# Shaping an antibody Fv against a PadR family transcriptional regulator

The target was a PadR family transcriptional regulator: MDIEDWKSQLKRGSLELCILTLLKNRPYYGYELITVLSNWEIVAAKENTIYPLLRRLTKENFLESYWEDAENGPRRKYYCITPLGIKYLVEMTTQWTYLKLAITDIQKYEEE

The starting Fv, with heavy (HC) and light (LC) chains each numbered sequentially, was: VH: QVQLVQSGAEVKKPGASVKVSCKGSGYTFLLFNLHWVRQAPGQRLEWIGEIDPLFDTRKYNQKFKGRVTLTVDISASTAYMELSSLRSEDTAVYYCARQILLSGGYYALDIWGQGTLVTVSS VL: DVVMTQSPLSLPVTPGEPASISCRSSQSLSRSGSRWRLNWYLQKPGQSPQLLIYGASNRASGVPDRFSGSGSGTDFTLKISRVEAEDVGVYYCMQTLQVPYTFGQGTKVEIK

Folding the sequences together gives this model.
Amino acid sequence: MDIEDWKSQLKRGSLELCILTLLKNRPYYGYELITVLSNWEIVAAKENTIYPLLRRLTKENFLESYWEDAENGPRRKYYCITPLGIKYLVEMTTQWTYLKLAITDIQKYEEE
Amino acid sequence: QVQLVQSGAEVKKPGASVKVSCKGSGYTFLLFNLHWVRQAPGQRLEWIGEIDPLFDTRKYNQKFKGRVTLTVDISASTAYMELSSLRSEDTAVYYCARQILLSGGYYALDIWGQGTLVTVSS
Amino acid sequence: DVVMTQSPLSLPVTPGEPASISCRSSQSLSRSGSRWRLNWYLQKPGQSPQLLIYGASNRASGVPDRFSGSGSGTDFTLKISRVEAEDVGVYYCMQTLQVPYTFGQGTKVEIK
Repeated sequence: MDIEDWKSQLKRGSLELCILTLLKNRPYYGYELITVLSNWEIVAAKENTIYPLLRRLTKENFLESYWEDAENGPRRKYYCITPLGIKYLVEMTTQWTYLKLAITDIQKYEEE
Repeated sequence: QVQLVQSGAEVKKPGASVKVSCKGSGYTFLLFNLHWVRQAPGQRLEWIGEIDPLFDTRKYNQKFKGRVTLTVDISASTAYMELSSLRSEDTAVYYCARQILLSGGYYALDIWGQGTLVTVSS
Repeated sequence: DVVMTQSPLSLPVTPGEPASISCRSSQSLSRSGSRWRLNWYLQKPGQSPQLLIYGASNRASGVPDRFSGSGSGTDFTLKISRVEAEDVGVYYCMQTLQVPYTFGQGTKVEIK
């Protein structure tokens, strides 16, 4: 129970970073993101988590969305990162690096 | 303002290596991927690879498997392409180019370096 | 690899006349049947390539409106409504759908 709560907090704090990282490479549609993220259990998420997050990031202008017609099958809503989204991703990546280094330093911390 | 400036021409013997630099100025280097493209005399443009300075990750054209290495020095706003085990067919002008994000989620190469002639001859 | 084929490879034109360049890909340049991953570049004599058209039909910033792109699927066209002396050079199409990104052979446009 406690470890599952900790894992949930980690996901909540990192999923946005993972999504923006994927979208810097190329546009994705929502189910595609769900599928790709399922390769890593700690950040795997389902429709009820992913779509509200995509909606919020779009509202904040970090993403844009567009519909693409498909020859076979339903129209798909694609998300692409914006220039503002890239700037935010850089900030998040920098802070993630600082957190990683800080935790490593704390693990080795010894007072004289 | 925004520009990419490459290192000067090089003459190399077969089997040697070459390292071409590409310095960006007038923009935030970390925000944009850089691509490398070459053009042999009388030939079409050929994509070599791409580096993402934010994540320090790379994509390569398999044609150059094991011979090309892309690196960045973020503090110097400079990218490098090293091509090893040079052959005469590697004689070409080598360009770096900046990738930009355009409306609708499209990517394109908007700013190109001046090109670096690499000549491989015995 | 996606093979890009341009025609014609050489295109002499009289100033003021239209020009049309064809680019064909060995596979569709979209994941879904729209949003074509095709760019056009011009390499003027002694210069580096410059971006003209992105996404098959969008003019890059600063590109005159005499340039237009069209097409879908595997067939794309660049048109110059009235060729000017400054338009001489080699025109390349480039697919950006999948690695390795590939260029057409180039179309050399010359003034007669």

Every structure and every effect on binding described here was computed, not measured.

## CDR-L1 and target E68

The first candidate carried LC S34R, and on this prediction the swap made binding far weaker. The serine, in CDR-L1, had hydrogen-bonded to target E68. You might expect arginine to pair well with a glutamate, yet the binder could no longer be placed reliably. Perhaps the long side chain did not fit. The starting design remained the template, the best design so far.

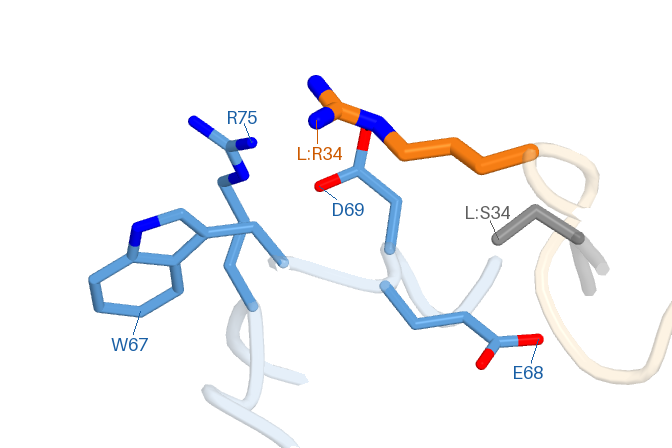
LC S34R near target W67, E68, D69 and R75, with the old side chain gray, the new one orange and target residues blue. Throughout, dashed lines are the polar contacts of just the one model drawn; the text goes by what most predictions agree on, which may be fewer bonds.

The binder with LC R37F was predicted to outbind the template, and replaced it. This CDR-L1 arginine had only grazed target P27, Y66 and E68, and the phenylalanine made no lasting contact, so the contacts did not explain the gain.

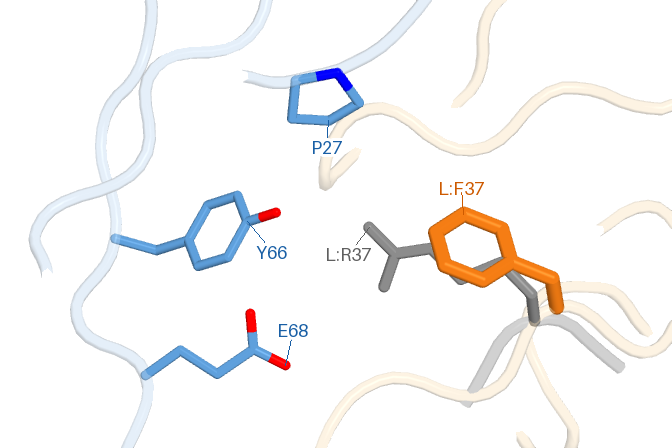
LC R37F with target P27, Y66 and E68.

## The heavy-chain loops, from target K24 to V90

With HC N33R, the modelled association seemed to deteriorate sharply. The CDR-H1 asparagine had hydrogen-bonded to target K24, and with arginine no dependable complex emerged. A larger, positively charged side chain was probably a poor neighbor for that lysine.

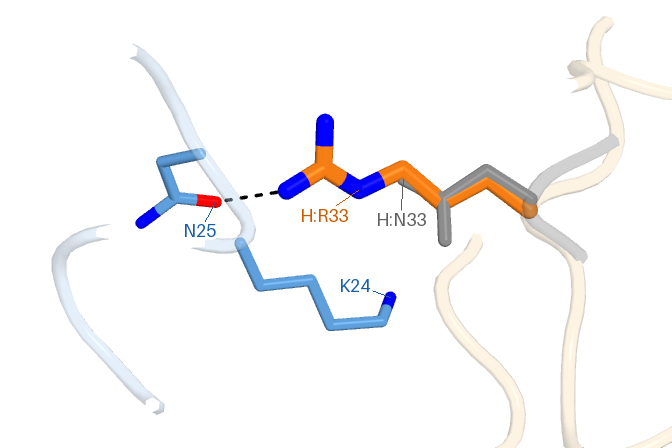
HC N33R beside target K24 and N25.

When HC F55Q, HC G105K and LC S34Y went into the binder together, predicted affinity fell steeply. HC F55, in CDR-H2, had rested against target T21, K24 and L89. HC G105, in CDR-H3, had brushed target C80, and LC S34 had held target E68 through backbone and side-chain hydrogen bonds. No trustworthy arrangement remained. Lost aromatic packing or added bulk could have been responsible, but the effects could not be separated.

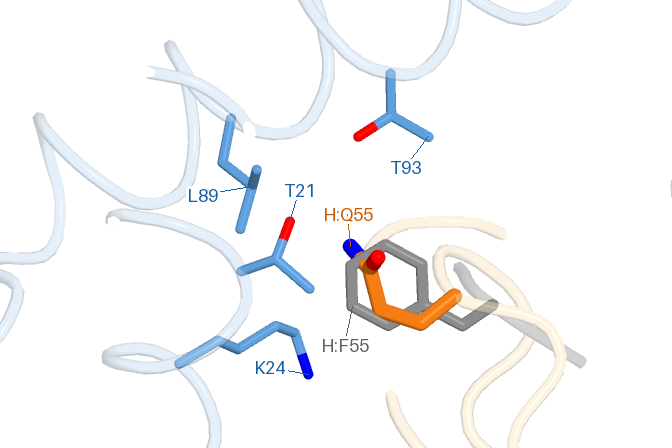
HC F55Q among target T21, K24, L89 and T93.

With HC G105L alone, computed binding weakened greatly, and the binder's position became uncertain. Why would a residue that scarcely reached target C80 matter? Glycine takes little room and permits backbone turns that other residues resist, and CDR-H3 may have needed either property.

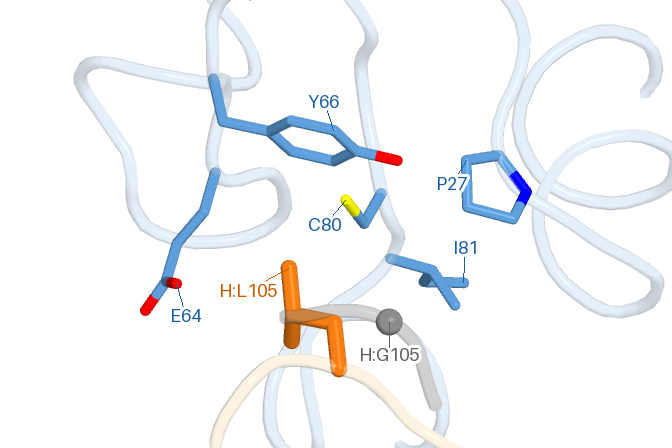
HC G105L near target P27, E64, Y66, C80 and I81.

For HC L30W, HC G104I and LC S30Y together, the predicted verdict was strongly unfavorable. The original residues had made only glancing contacts: HC L30 with target V90, HC G104 with target E64 and C80, and LC S30 with target E68. Every swap added bulk, and no convincing complex formed. Crowding was plausible, though no single swap could be blamed.

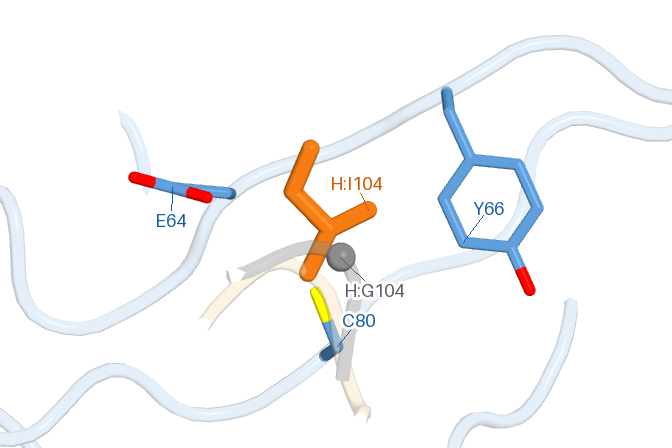
HC G104I with target E64, Y66 and C80.

Next came HC L31Y, which the prediction said would make binding stronger. Like the leucine, this CDR-H1 tyrosine lay against target K87 and V90, while HC L101 lost its packing against target I86. The broad ring may have covered the valine and the lysine's hydrocarbon stem more fully. The template now carried HC L31Y and LC R37F.

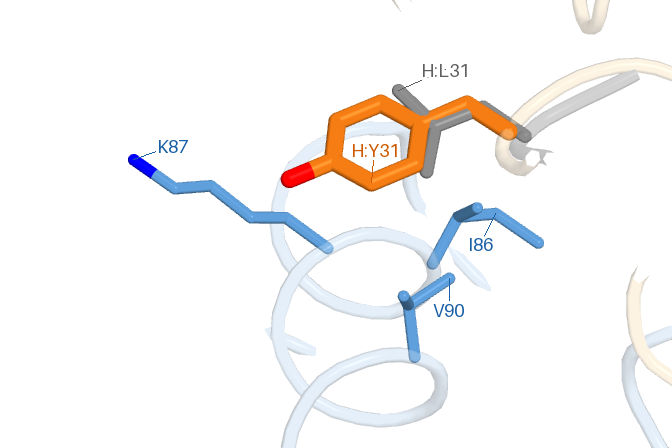
HC L31Y beside target I86, K87 and V90.

The candidate with HC N33D, HC F55Y and LC S34A was predicted to underperform the template by a wide margin. HC D33 turned the hydrogen bond with target K24 into a salt bridge. HC Y55 gained a hydrogen bond to target T21 and still touched T21 and T93, but gave up K24 and L89. LC A34 kept touching target E68 without the serine's hydrogen bonds. Elsewhere, HC L54 left target L89, and HC K59 lost its hydrogen bond to target N25. The new polar contacts apparently could not repay these losses, though each swap's share was unknown.

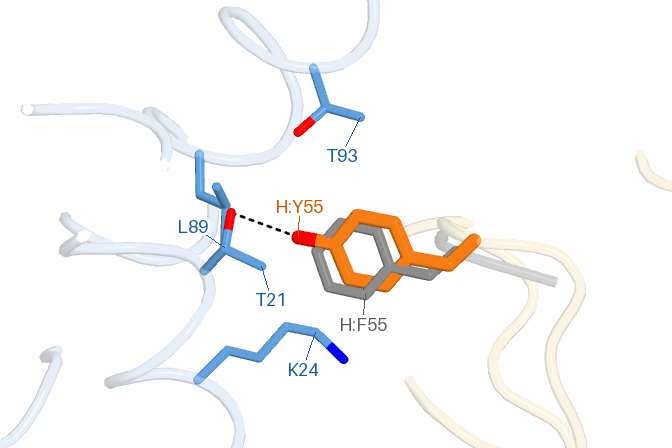
HC F55Y among target T21, K24, L89 and T93.

With HC L30Y, the computed association appeared to deteriorate. Leucine and tyrosine both packed against target V90, and LC R35 even gained a salt bridge to target E68, so the contacts offered no clear cause. The same exchange had helped just one position along CDR-H1.

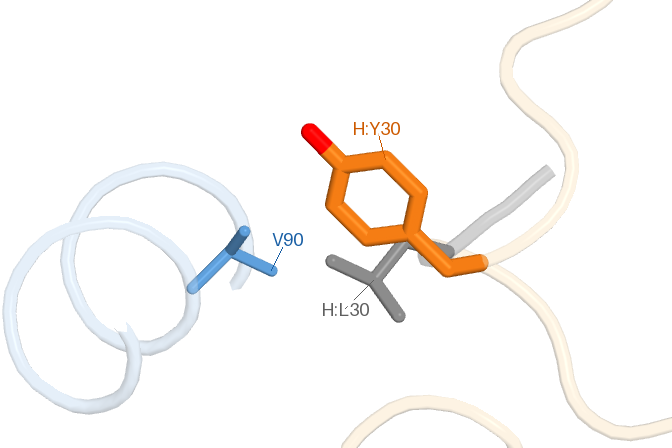
HC L30Y next to target V90.

## CDR-L1 between target R26 and Y78

When LC S32N went into the binder, predicted affinity held about level. Asparagine preserved the serine's hydrogen bond and packing with target E68 and added a hydrogen bond to target Y78, while LC R35 gained a salt bridge to E68. Polar groups must shed water to pair up, which may have cancelled the benefit. The swap was not kept.

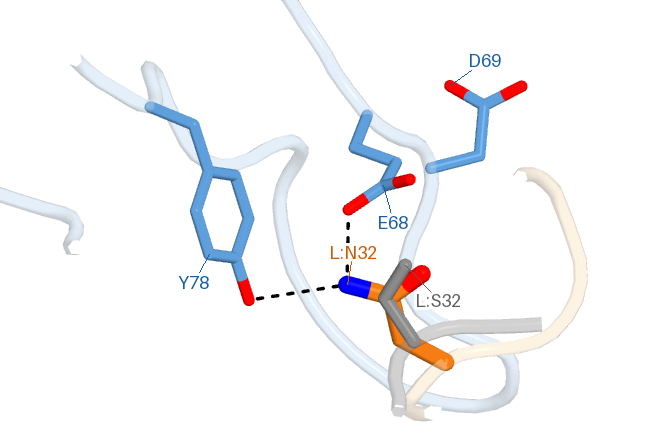
LC S32N with target E68, D69 and Y78.

With LC R31Q, modelled binding held steady, and the template stayed unchanged. The arginine had pressed against target R26, positive against positive, whereas glutamine only skimmed target R26 and P27. HC L101 gained packing against target I86, and HC K59 lost its bond to target N25. Relieving the repulsion was evidently not enough by itself.

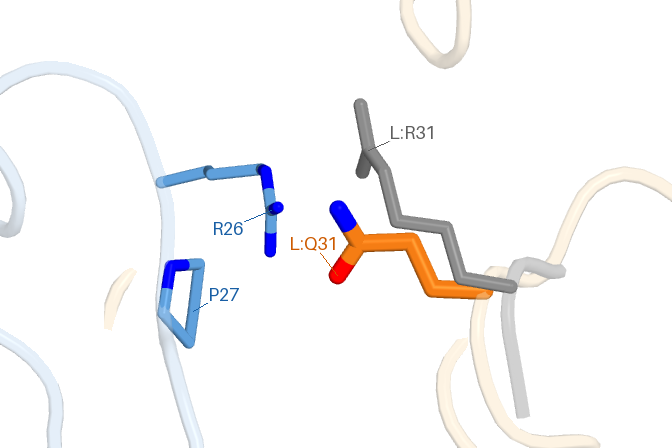
LC R31Q beside target R26 and P27.

For the reversal LC F37R, the computed verdict was neutral. Phenylalanine had no persistent partner, and the restored arginine only brushed target P27 and Y66. Phenylalanine stayed in the template, although its earlier advantage did not show in this setting.

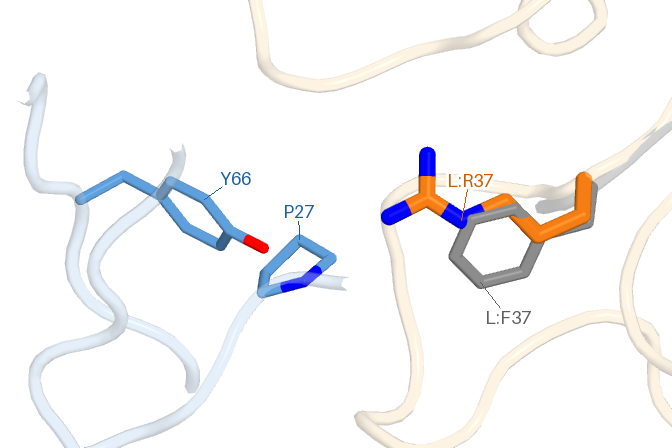
LC F37R near target P27 and Y66.

## The heavy chain's aromatic contacts

Together, HC Y31F, HC Y107W and LC S32M were predicted to make binding weaker. HC F31 kept target K87 and V90 and added I86. HC Y107, in CDR-H3, had hydrogen-bonded to the backbone of target K24, but tryptophan found no stable contact. LC M32 bonded to target E68 through the backbone and lay against target E68, A70, R76 and Y78.

Meanwhile, HC S103 and HC G104 gained hydrogen bonds to target E64, and HC L101 came away from target I81, T82 and P83. Losing the CDR-H3 anchors may have outweighed the gains, but none of these swaps was tried alone.

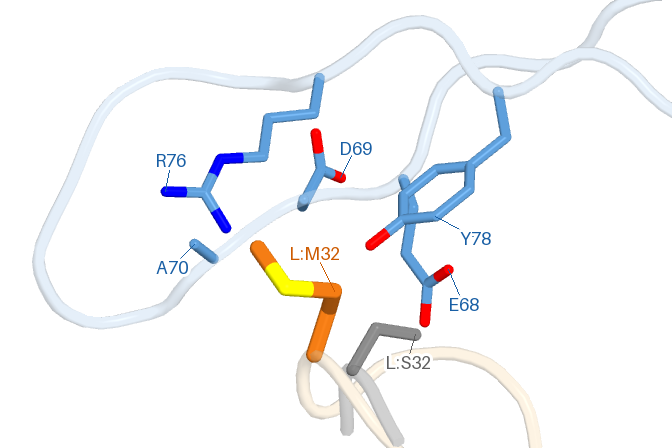
LC S32M among target E68, D69, A70, R76 and Y78.

The binder with HC Y31T, HC L54I and HC F55V fell far short of the template in predicted binding. HC Y31 had covered target K87 and V90, while HC L54 and HC F55 between them had covered target T21, K24, L89, V90 and T93. Afterward, no reliable placement was found. All the replacements branch close to the backbone and two removed rings, so together they probably fitted this helical surface poorly.

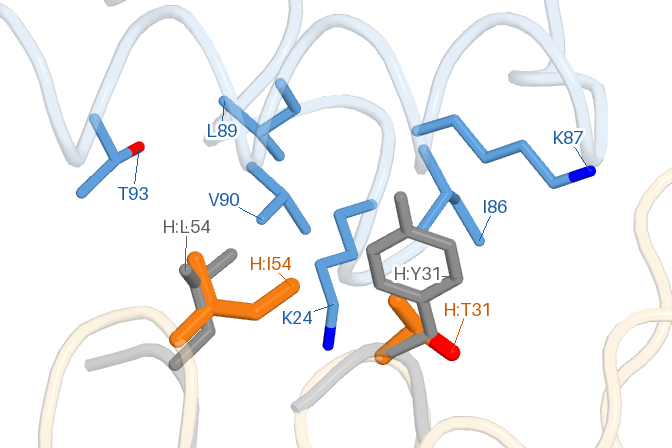
HC L54I and HC Y31T with target K24, K87, L89, V90 and T93.

## CDR-L1 around target P27 and Y66

With LC R31Q, LC S34V and LC F37R combined, the modelled association seemed to improve greatly, and this candidate became the template. LC Q31 lay against target R26 without the charge conflict. LC V34 gave up the serine's bonds to target E68 and settled against target P27, a suitably nonpolar partner. LC R37 only grazed target R26 and P27.

Neighboring contacts changed too. LC S32 left target E68 to hydrogen-bond with target Y78, LC G33 gained a backbone hydrogen bond to target Y66, and LC R35 formed a salt bridge with target E68. HC K59 lost its bond to target N25. Because the other two swaps had each been neutral, the valine probably mattered, but it was never isolated and may have needed them.

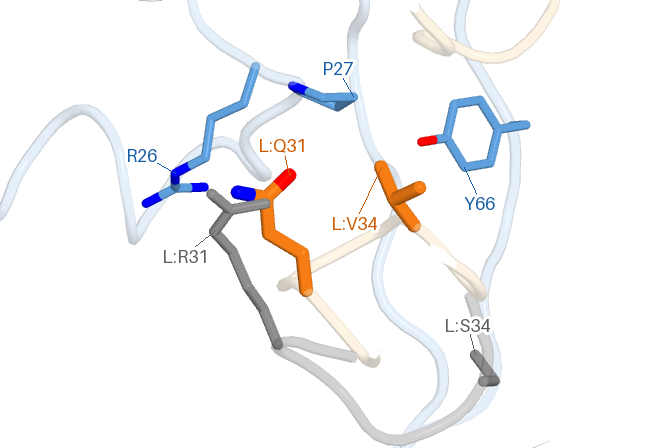
LC S34V and LC R31Q near target R26, P27 and Y66, with the old binder laid onto the new pose.

When LC R35T went into this template, predicted affinity fell. Arginine had supplied the salt bridge to target E68 and a hydrogen bond to the backbone of target D69, whereas the short, neutral threonine simply leaned on target Y66. LC S32 and LC G33 lost their respective bonds to target Y78 and Y66. LC Q31 moved from target R26 to Y78, and HC K59 regained target N25, apparently without making up the difference.

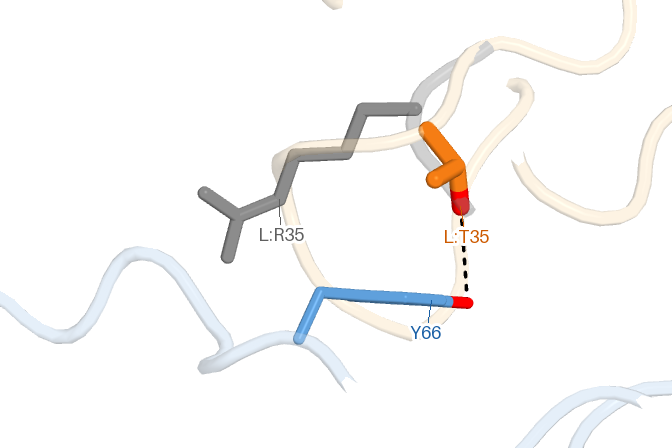
LC R35T beside target Y66, with the old binder laid onto the new pose.

With LC S32R, computed binding weakened. The serine's hydrogen bond to target Y78 gave way to packing, and the arginine formed a salt bridge with target E32. However, it also approached the positive target R26, and LC R35 lost its bridge to target E68. Trading one bridge for another while adding repulsion was probably a net cost.

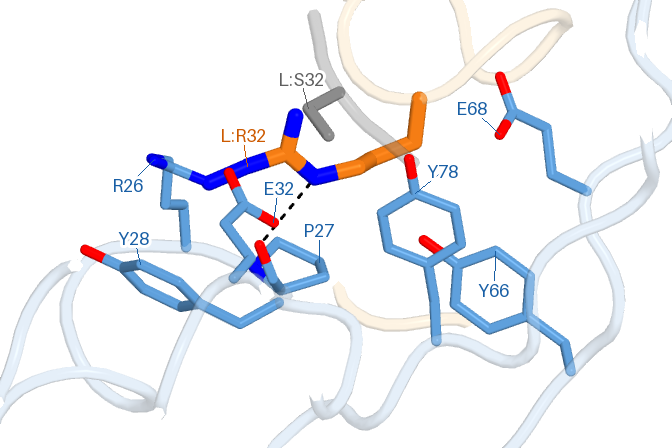
LC S32R among target R26, E32, E68 and Y78.

## The whole interface

The best design overall carried HC L31Y, LC R31Q and LC S34V, with LC R37 restored: VH: QVQLVQSGAEVKKPGASVKVSCKGSGYTFLYFNLHWVRQAPGQRLEWIGEIDPLFDTRKYNQKFKGRVTLTVDISASTAYMELSSLRSEDTAVYYCARQILLSGGYYALDIWGQGTLVTVSS VL: DVVMTQSPLSLPVTPGEPASISCRSSQSLSQSGVRWRLNWYLQKPGQSPQLLIYGASNRASGVPDRFSGSGSGTDFTLKISRVEAEDVGVYYCMQTLQVPYTFGQGTKVEIK

Its interface was modelled with confidence, and its predicted binding was far better than that of the starting design.

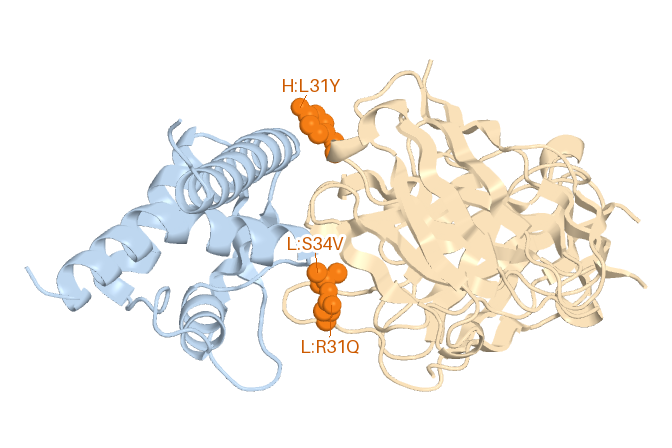
The whole final complex, with the target pale blue, the binder pale orange and side chains that differ from the start as orange spheres.

So what did this target want? On its helices, the predictions favored broad hydrophobic coverage: tyrosine at HC 31 against target K87 and V90, leucine at HC 30 beside target V90, and HC L54 and HC F55 over target L89 and T93. They favored keeping HC L101 against target I81 to P83. Target K24 was held by polar partners, with a hydrogen bond from HC N33, a salt bridge from HC D52 and a bond to its backbone from HC Y107.

In CDR-L1, the predictions favored a combination: neutral glutamine at LC 31 beside target R26, a small polar residue at LC 32 for target Y78, backbone bonds from LC G33 to target Y66 and Y78, compact valine at LC 34 against target P27, and arginine at LC 35 for target E68 and D69.

They argued against arginine at HC 33, LC 32 or LC 34, large rings at HC 30, and bulk in place of the CDR-H3 glycines, most clearly HC G105. Replacing HC F55 also fared badly, though it was only ever changed alongside other swaps.